# Redesigning a minibinder for a Lactococcus protein, trial by trial

The target is a glycosyltransferase 2-like domain-containing protein from Lactococcus, possibly just one domain of it.

Target sequence: MNKKLVNCIIPVYNVGRYLVDAVDSITHQTIGFDNINLVIINDGSTDNSQEVIESLRFLYPSIVVITQENQGVSAARNAGLDFCFENFSAPYTCFIDGDDKYDTRHLETLIAFFKQYEKRMKNSKYWMNKLFLMRYLFQYVHLKNKKDFIILTKL

Starting minibinder: DDDDDDDDVFDEKMMRKLKVVAKMLALRLARSAKKNGDSSVSEGEIEAEIQQFFREKNLENLSKKKQKKIIKIFKDVIKELLKDDDD

Predicted complex (target, then binder):
Amino acid sequence: MNKKLVNCIIPVYNVGRYLVDAVDSITHQTIGFDNINLVIINDGSTDNSQEVIESLRFLYPSIVVITQENQGVSAARNAGLDFCFENFSAPYTCFIDGDDKYDTRHLETLIAFFKQYEKRMKNSKYWMNKLFLMRYLFQYVHLKNKKDFIILTKL
Amino acid sequence: DDDDDDDDVFDEKMMRKLKVVAKMLALRLARSAKKNGDSSVSEGEIEAEIQQFFREKNLENLSKKKQKKIIKIFKDVIKELLKDDDD
């Protein structure tokens, strides 16, 4: 199979009303849905979120769903990261909010930004630590290998 | 005969799933219409999108009764979701 470009992790807790729009916005990204590993973590929702997820999987069977007891967004994100790092080789990973809609170039722009950032980090002898700048922009980041890159963003 | 009774072709859970799928199809149609500069989606465009979905999911293998029911559900939901308030 072709190597995917990015893992998108959606932590879900009681967002059934919004999830169709959120997933739709990811499926028509300019990088192409065939380049995306979409992983949904159902963090113990009590609304219709699980039913919506099952219906989306009917339409897009490649969507991965992990269900867990409610442990909060950080735990859900970590579950998604652990799954992606163990099962996928995509070089980028990002978090997607289940109650938002994303511009069609969202992932393209994020990847381009981080490629440019990687070049600056590589060319700077005094910028020792990729994590330093990421602390200012994102929450905590796990690196699985030198090709993997995790993006936490709200845009 | 793959369905014993024909009173209800699909149970409540399946009907809700089909409505979610119909919403996704409506979003695809709205996006296409905006890209083409169209102010509305024609009946022909709705039918073409449904036929494309049937091919993608191999739904043409279902009984004619099930196919007609799915098509009706999709058309009804898509038209409702795409309806503009023209007052």

Every structure here is a computed model, and every binding outcome is a prediction rather than a measurement.

## Trial 1: Arg16Lys and Lys23Leu

The predicted affinity conferred by Arg16Lys and Lys23Leu trails that of the running best, here the starting design. In that design's first helix, Arg16 forms a salt bridge with target Glu51, while Lys23 pairs with target Asp21 and rests against target Val20. Leucine cannot make a salt bridge, which may contribute, but the variant has no reliable pose to inspect. Neither substitution is kept.

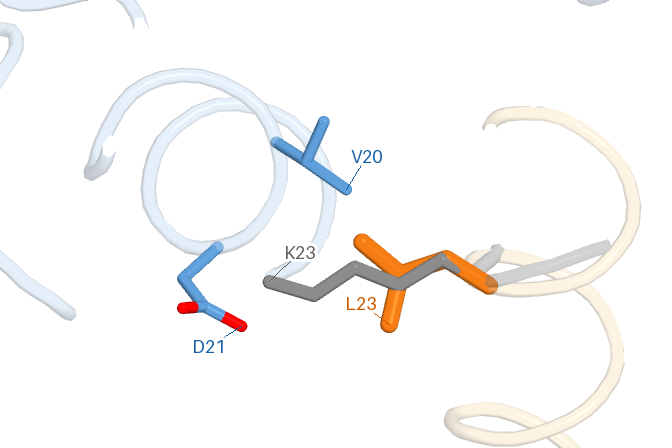
Lys23Leu laid onto the earlier pose near target Val20 and Asp21, with the old side chain gray, the new one orange and target residues blue. In every panel, a dashed line is a polar contact in that particular model; the text follows the consensus of the predictions, so the two can differ.

## Trial 2: Arg16Lys and Lys23Val

Set against the running best, the Arg16Lys/Lys23Val variant is a weaker predicted binder. Again no dependable pose emerges. Valine, like leucine, offers no charge to target Asp21, but both trials also share Arg16Lys, so either position could be responsible. The starting design stays.

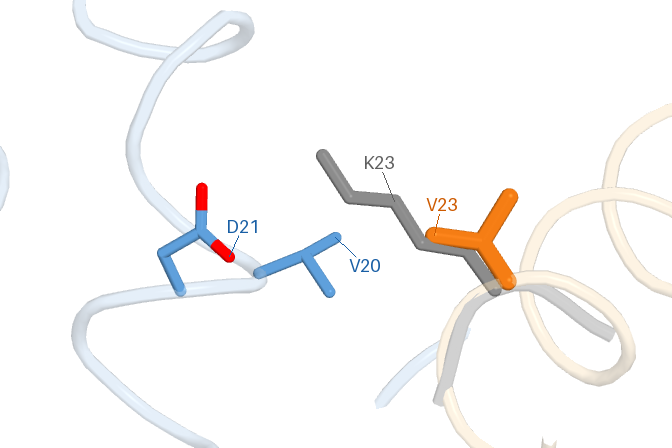
Lys23Val laid onto the earlier pose near target Val20 and Asp21.

## Trial 3: Arg16Glu, Lys23Arg and Arg31Lys

For the Arg16Glu/Lys23Arg/Arg31Lys variant, computed affinity is lower than for the running best. Its placement is uncertain. Glu16 would put a negative charge near target Glu51. Lys31 stays positive but lacks the flat, branched tip of Arg31, which pairs with target Asp24 and both touches and hydrogen-bonds to target His28. Either change could hurt, and all three are dropped.

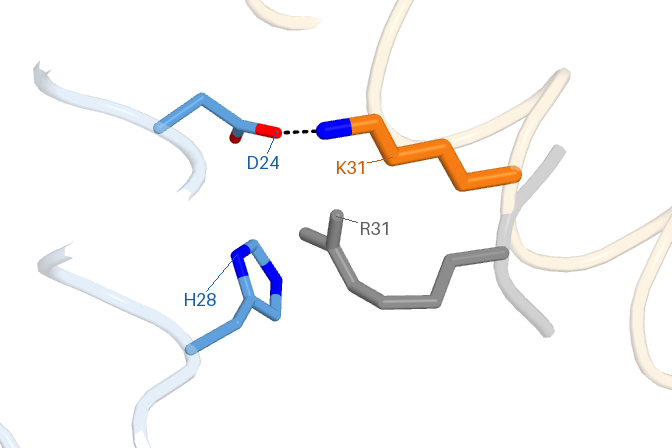
Arg31Lys with target Asp24 and His28.

## Trial 4: Leu27Phe and Arg28Tyr

Leu27Phe with Arg28Tyr likely makes a looser binder than the running best. Binder Leu27 lies against target Asp24, and binder Arg28 hydrogen-bonds to target Tyr60. Neighboring aromatic rings may fit this partly polar surface poorly, though without a trustworthy pose that remains a guess. Both are discarded.

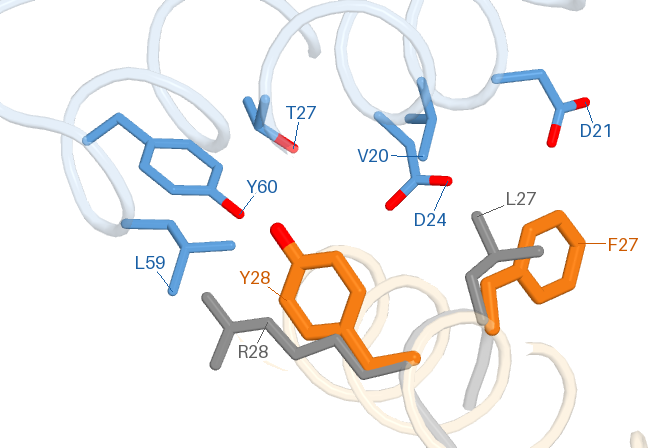
Leu27Phe and Arg28Tyr laid onto the earlier pose near target Val20, Asp21, Asp24, Leu59 and Tyr60.

## Trial 5: Val21Ile, Met24Ile and Leu27Lys

The predicted affinity conferred by Val21Ile, Met24Ile and Leu27Lys far exceeds that of the running best. Binder Val21 only grazes target Phe58 and Leu59, whereas the longer isoleucine settles against both. Binder Ile24 keeps methionine's contacts with target Val20, Asp24 and Leu59 but gives up Leu56 and Tyr60. Binder Lys27 still touches target Asp24 and adds a salt bridge to Asp21, although it comes near the like charge of target Lys101.

Elsewhere, binder Phe53 and Lys57 gain contact with target Phe58, and binder Arg31 loses its hydrogen bond to target His28. Fuller hydrophobic packing and a positive charge facing an acidic patch plausibly explain the gain, but the credit cannot be divided. All three substitutions enter the running best.

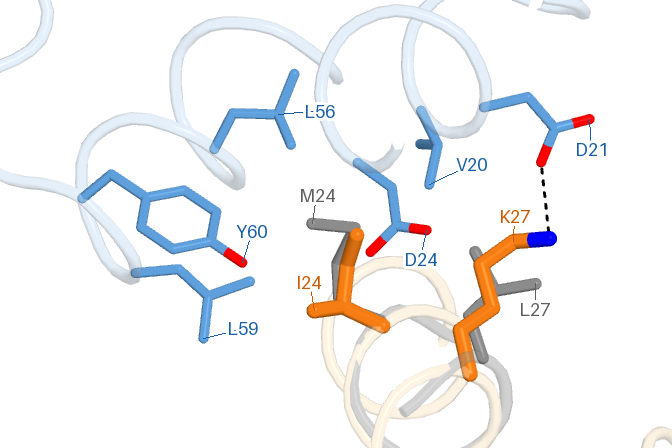
Met24Ile and Leu27Lys among target Val20, Asp21, Asp24, Leu56, Leu59 and Tyr60.

## Trial 6: Ile21Val and Lys23Leu

Set against the running best, the Ile21Val/Lys23Leu variant is expected to bind more weakly. Binder Val21 touches target Phe58 but no longer Leu59, and binder Leu23 keeps target Val20 while losing the salt bridge to Asp21. Binder Phe53 and Lys57 also come away from target Phe58. A new salt bridge from binder Lys13 to target Glu54 apparently does not compensate. Ile21 and Lys23 stay.

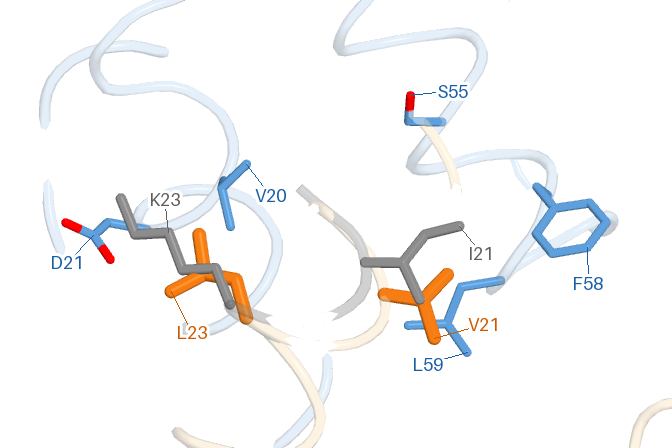
Ile21Val and Lys23Leu near target Val20, Asp21, Phe58 and Leu59.

## Trial 7: Ile24Val and Phe53Val

For the Ile24Val/Phe53Val variant, modelled affinity is higher than for the running best. Binder Val24 keeps target Leu59 and trades target Val20 and Asp24 for Tyr60. In the second helix, Val53 makes no consistent contact where phenylalanine touched target Phe58 and Leu59. Meanwhile, the binder's own Leu59, in a loop, meets target Phe58, and binder Lys27 reaches target Val20 and clears Lys101.

Smaller side chains may let the binder seat more comfortably, though the contacts give no clear explanation. Binder Lys23 loses its salt bridge here, so that pairing appears dispensable once Lys27 is present. Both valines are carried forward.

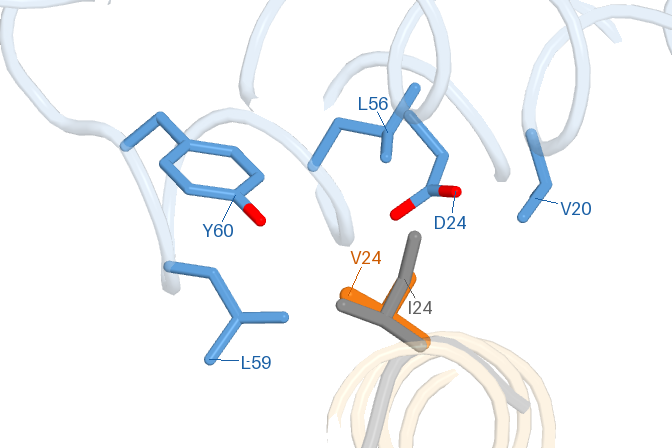
Ile24Val among target Val20, Asp24, Leu56, Leu59 and Tyr60.

## Trial 8: Lys13Leu and Leu59Ala

Lys13Leu with Leu59Ala likely loosens binding relative to the running best. Binder Leu13 touches target Glu51 as lysine did, but alanine at binder position 59 loses the leucine's contact with target Phe58. That lost packing is a plausible cost, as is placing a greasy side chain beside an acid. Neither is kept.

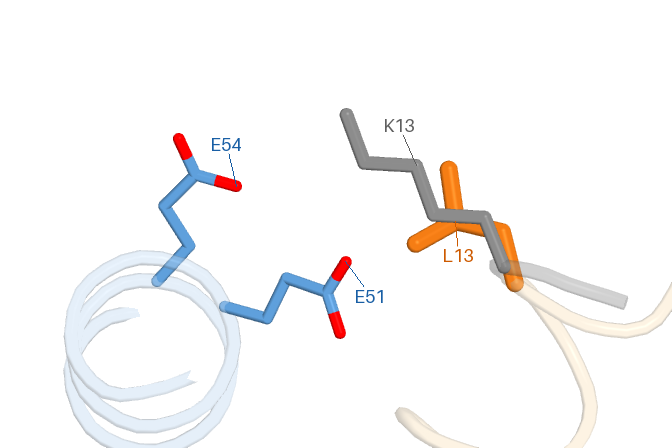
Lys13Leu near target Glu51 and Glu54.

## Trial 9: Lys13Glu and Arg16Tyr

The computed affinity conferred by Lys13Glu and Arg16Tyr exceeds that of the running best. Binder Tyr16 gives up arginine's salt bridge to target Glu51, but lies against target Asn48, Glu51 and Val52 and hydrogen-bonds to Asn48. Tyrosine suits such a mixed surface, with a broad ring and a polar tip. Binder Lys17 also gains contact with target Glu51 and a backbone hydrogen bond to Ser55.

Binder Glu13 still touches target Glu51, but now sits close to the like charges of Glu51 and Glu54. The contacts therefore point toward tyrosine as the benefit, without isolating it. Both substitutions join the running best.

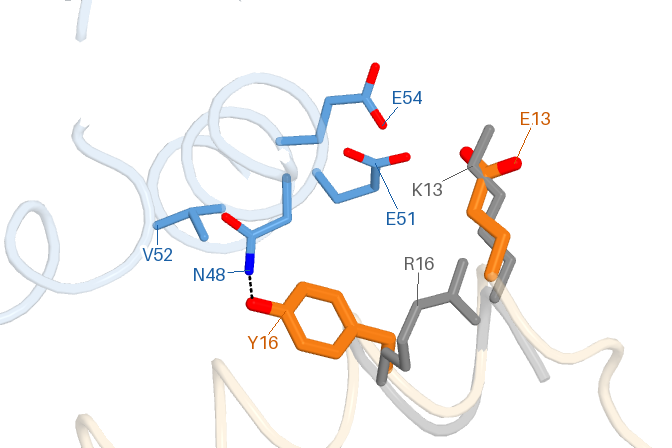
Arg16Tyr and Lys13Glu with target Asn48, Glu51, Val52 and Glu54.

## Trial 10: Lys17Val, Val20Ile and Arg28His

Set against the running best, the Lys17Val/Val20Ile/Arg28His variant is a much weaker predicted binder. It finds no reliable pose. Binder Lys17 lies along target Glu51 and Glu54 and forms a salt bridge with the latter, which valine cannot do. Isoleucine adds bulk where binder Val20 meets target Val52 and Ser55, and His28 may fall short of target Tyr60. All three are dropped.

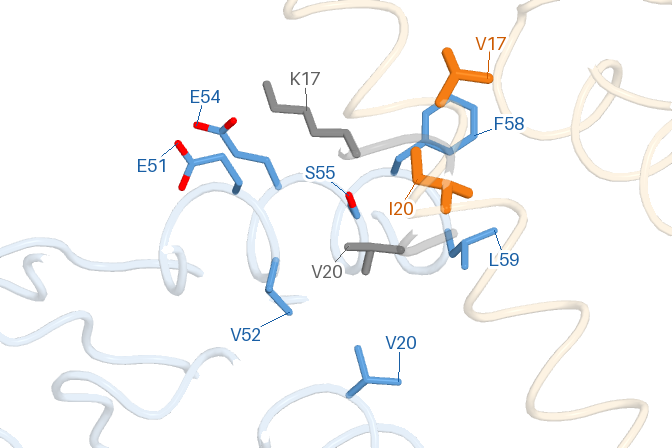
Lys17Val and Val20Ile laid onto the earlier pose near target Glu51, Val52, Glu54 and Ser55.

## Trial 11: Tyr16Asn and Val24Leu

For the Tyr16Asn/Val24Leu variant, expected affinity is far lower than for the running best. Binder Asn16 merely brushes target Glu51, losing tyrosine's packing and its hydrogen bond to Asn48. Binder Leu24 keeps target Leu59 and reaches Val20 and Leu56, but leaves Tyr60. Binder Leu25 gains contact with target Leu59, while binder Lys57 loses its hydrogen bond to that residue's backbone. Losing the ring and shifting the fit could both matter, and Tyr16 and Val24 remain.

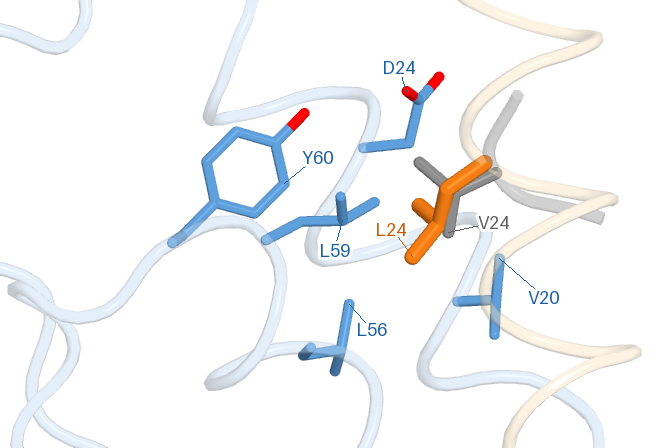
Val24Leu among target Val20, Asp24, Leu56, Leu59 and Tyr60.

## Trial 12: Ile21Trp, Lys27Tyr and Leu59Val

Ile21Trp, Lys27Tyr and Leu59Val together likely make a far looser binder than the running best. The model cannot place it with confidence. Tryptophan may be too large where binder Ile21 meets target Ser55, Phe58 and Leu59. Tyr27 cannot replace the salt bridge to target Asp21, and Val59 shortens the binder's reach toward target Phe58. None is retained.

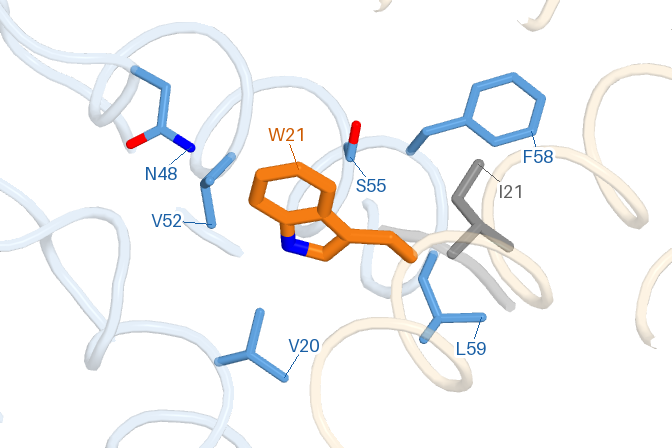
Ile21Trp near target Ser55, Phe58 and Leu59.

## Trial 13: Val20Ile and Val24Ile

The predicted affinity conferred by Val20Ile and Val24Ile trails that of the running best. Binder Ile20 keeps target Ser55 but loses Val52, while binder Ile24 trades target Tyr60 for Leu56. Binder Leu25 picks up target Leu59, but binder Tyr16 loses target Val52 and binder Lys23 loses target Val20. The added bulk seems to nudge the helix out of its close fit, so both valines stay.

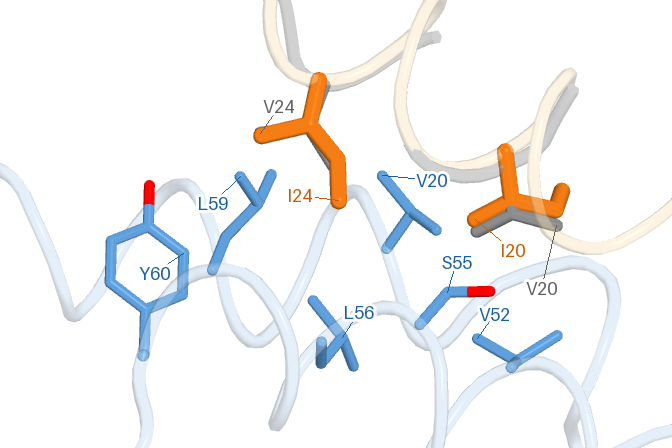
Val24Ile and Val20Ile near target Val52, Ser55, Leu56, Leu59 and Tyr60.

## Trial 14: Lys17Val and Val20Ile

Set against the running best, the Lys17Val/Val20Ile variant is predicted to bind much more weakly. No credible pose appears even with binder Arg28 intact, so the setback in trial 10 does not require Arg28His. Since Val20Ile allows a pose in trial 13, suspicion falls on losing binder Lys17 and its salt bridge to target Glu54. Both substitutions are discarded.

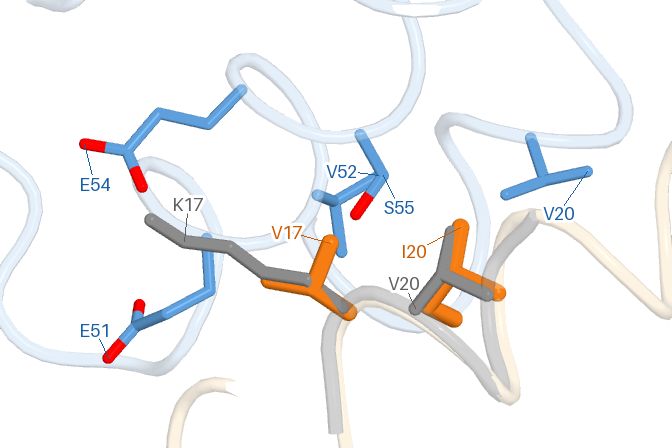
Lys17Val and Val20Ile near target Glu51, Val52, Glu54 and Ser55.

## Trial 15: Glu13Leu and Arg31Asn

For the Glu13Leu/Arg31Asn variant, computed affinity is lower than for the running best. Binder Leu13 keeps touching target Glu51 and removes the clash of charges. Binder Asn31 touches and hydrogen-bonds to target His28, as Arg31 does in the running best, but loses the salt bridge to target Asp24. That loss may outweigh both the relief at position 13 and new contacts from binder Val24 and Leu25 to target Val20 and Leu59, respectively. Neither substitution is kept.

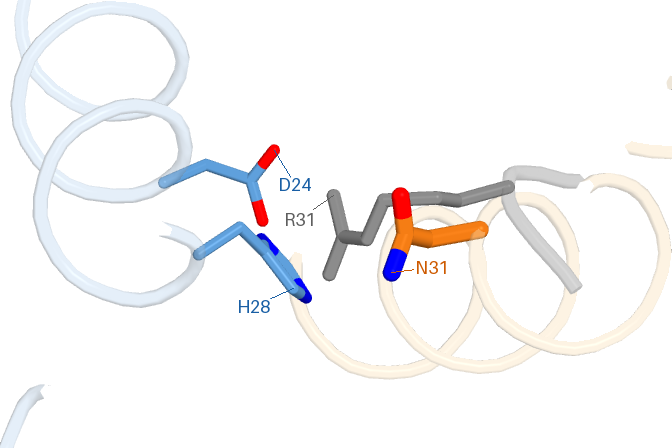
Arg31Asn with target Asp24 and His28.

## Trial 16: Lys17Leu and Lys57Pro

Lys17Leu with Lys57Pro likely loosens binding greatly relative to the running best. The pose is unresolved. Leu17 has no charge for target Glu54. Binder Lys57 rests on target Phe58 and Leu59 and hydrogen-bonds to their backbone, whereas proline cannot donate hydrogen bonds and may distort the second helix. Both lysines stay.

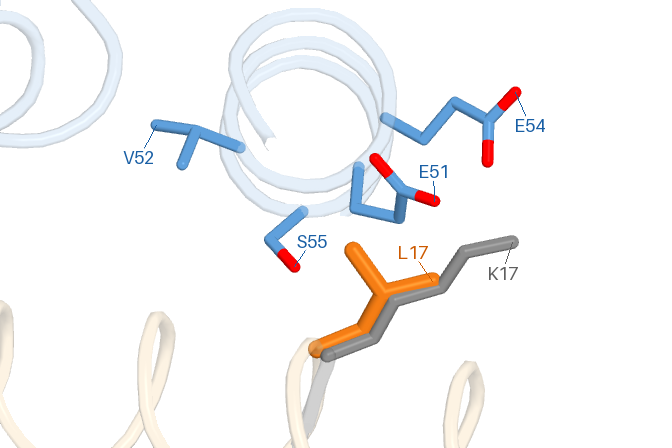
Lys17Leu laid onto the earlier pose near target Glu51, Val52, Glu54 and Ser55.

## Trial 17: Lys17Ile and Val20Tyr

The modelled affinity conferred by Lys17Ile and Val20Tyr falls far below that of the running best. Like the other variants with a hydrophobic residue at binder position 17, this one lacks a dependable pose. The salt bridge to target Glu54 is again impossible, and tyrosine probably crowds target Val52 and Ser55. Both are dropped.

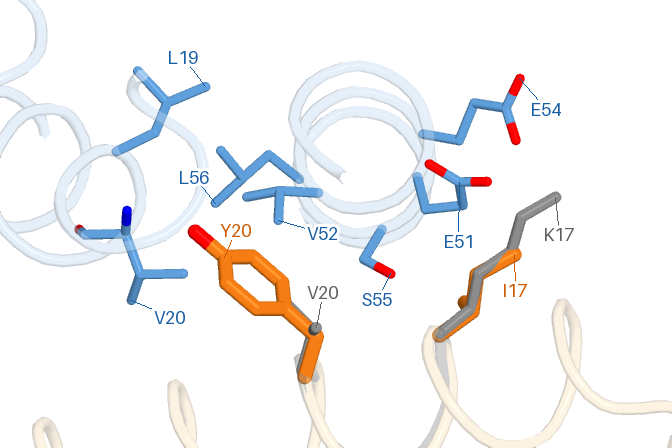
Lys17Ile and Val20Tyr laid onto the earlier pose near target Glu51, Val52, Glu54, Ser55 and Leu56.

## Trial 18: Arg31Leu and Leu59Ile

Set against the running best, the Arg31Leu/Leu59Ile variant is a weaker predicted binder. Binder Ile59 preserves the contact with target Phe58. Binder Leu31 still touches target His28 but forfeits both the hydrogen bond to it and the salt bridge to Asp24, making position 31 the likelier cause. Neither is kept.

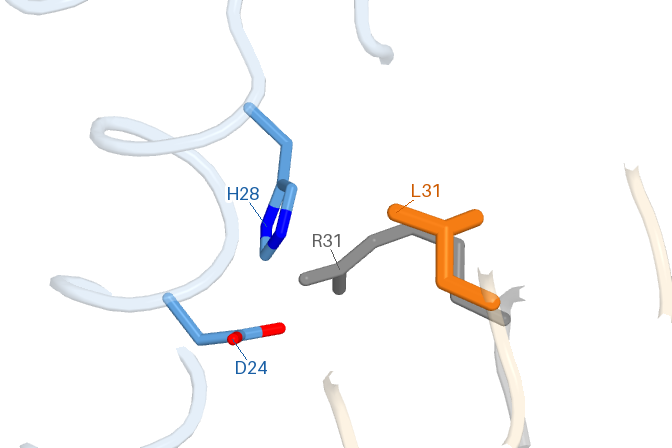
Arg31Leu with target Asp24 and His28.

## The final design

The best design overall comes from trial 9 and carries Lys13Glu, Arg16Tyr, Val21Ile, Met24Val, Leu27Lys and Phe53Val. Its interface is confidently modelled, and its predicted binding is far stronger than the starting design's.

Final sequence: DDDDDDDDVFDEEMMYKLKVIAKVLAKRLARSAKKNGDSSVSEGEIEAEIQQVFREKNLENLSKKKQKKIIKIFKDVIKELLKDDDD

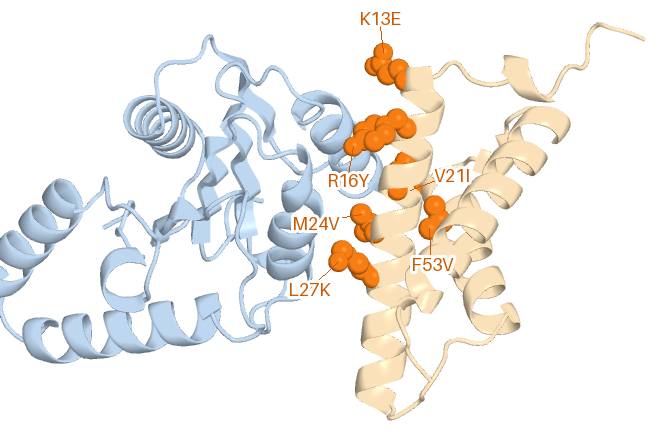
The whole final complex, with the target pale blue, the binder pale orange and side chains that differ from the start as orange spheres.

## What this target wants

The predictions favor a binder helix with compact hydrophobic side chains in the middle: valine at 20 against target Val52 and Ser55, isoleucine at 21 against target Phe58 and Leu59, and valine at 24 against target Leu59 and Tyr60. Tyrosine at binder position 16 extends this surface to target Asn48.

Around that center, they favor long, positive side chains. Binder Lys17 pairs with target Glu54, binder Lys27 with target Asp21, and binder Arg31 with target Asp24 while also engaging His28. Binder Arg28 hydrogen-bonds to target Tyr60, and binder Lys57 and Leu59 hold the edge around target Phe58. Charge matching is not absolute, since binder Glu13 is tolerated beside the target's glutamates.

Because every trial combines substitutions, these preferences are inferences. The patterns to avoid are hydrophobic replacements for binder Lys17, extra bulk at 20 or 24, aromatic rings at 21 or 27, a small residue at 16, and giving up Arg31.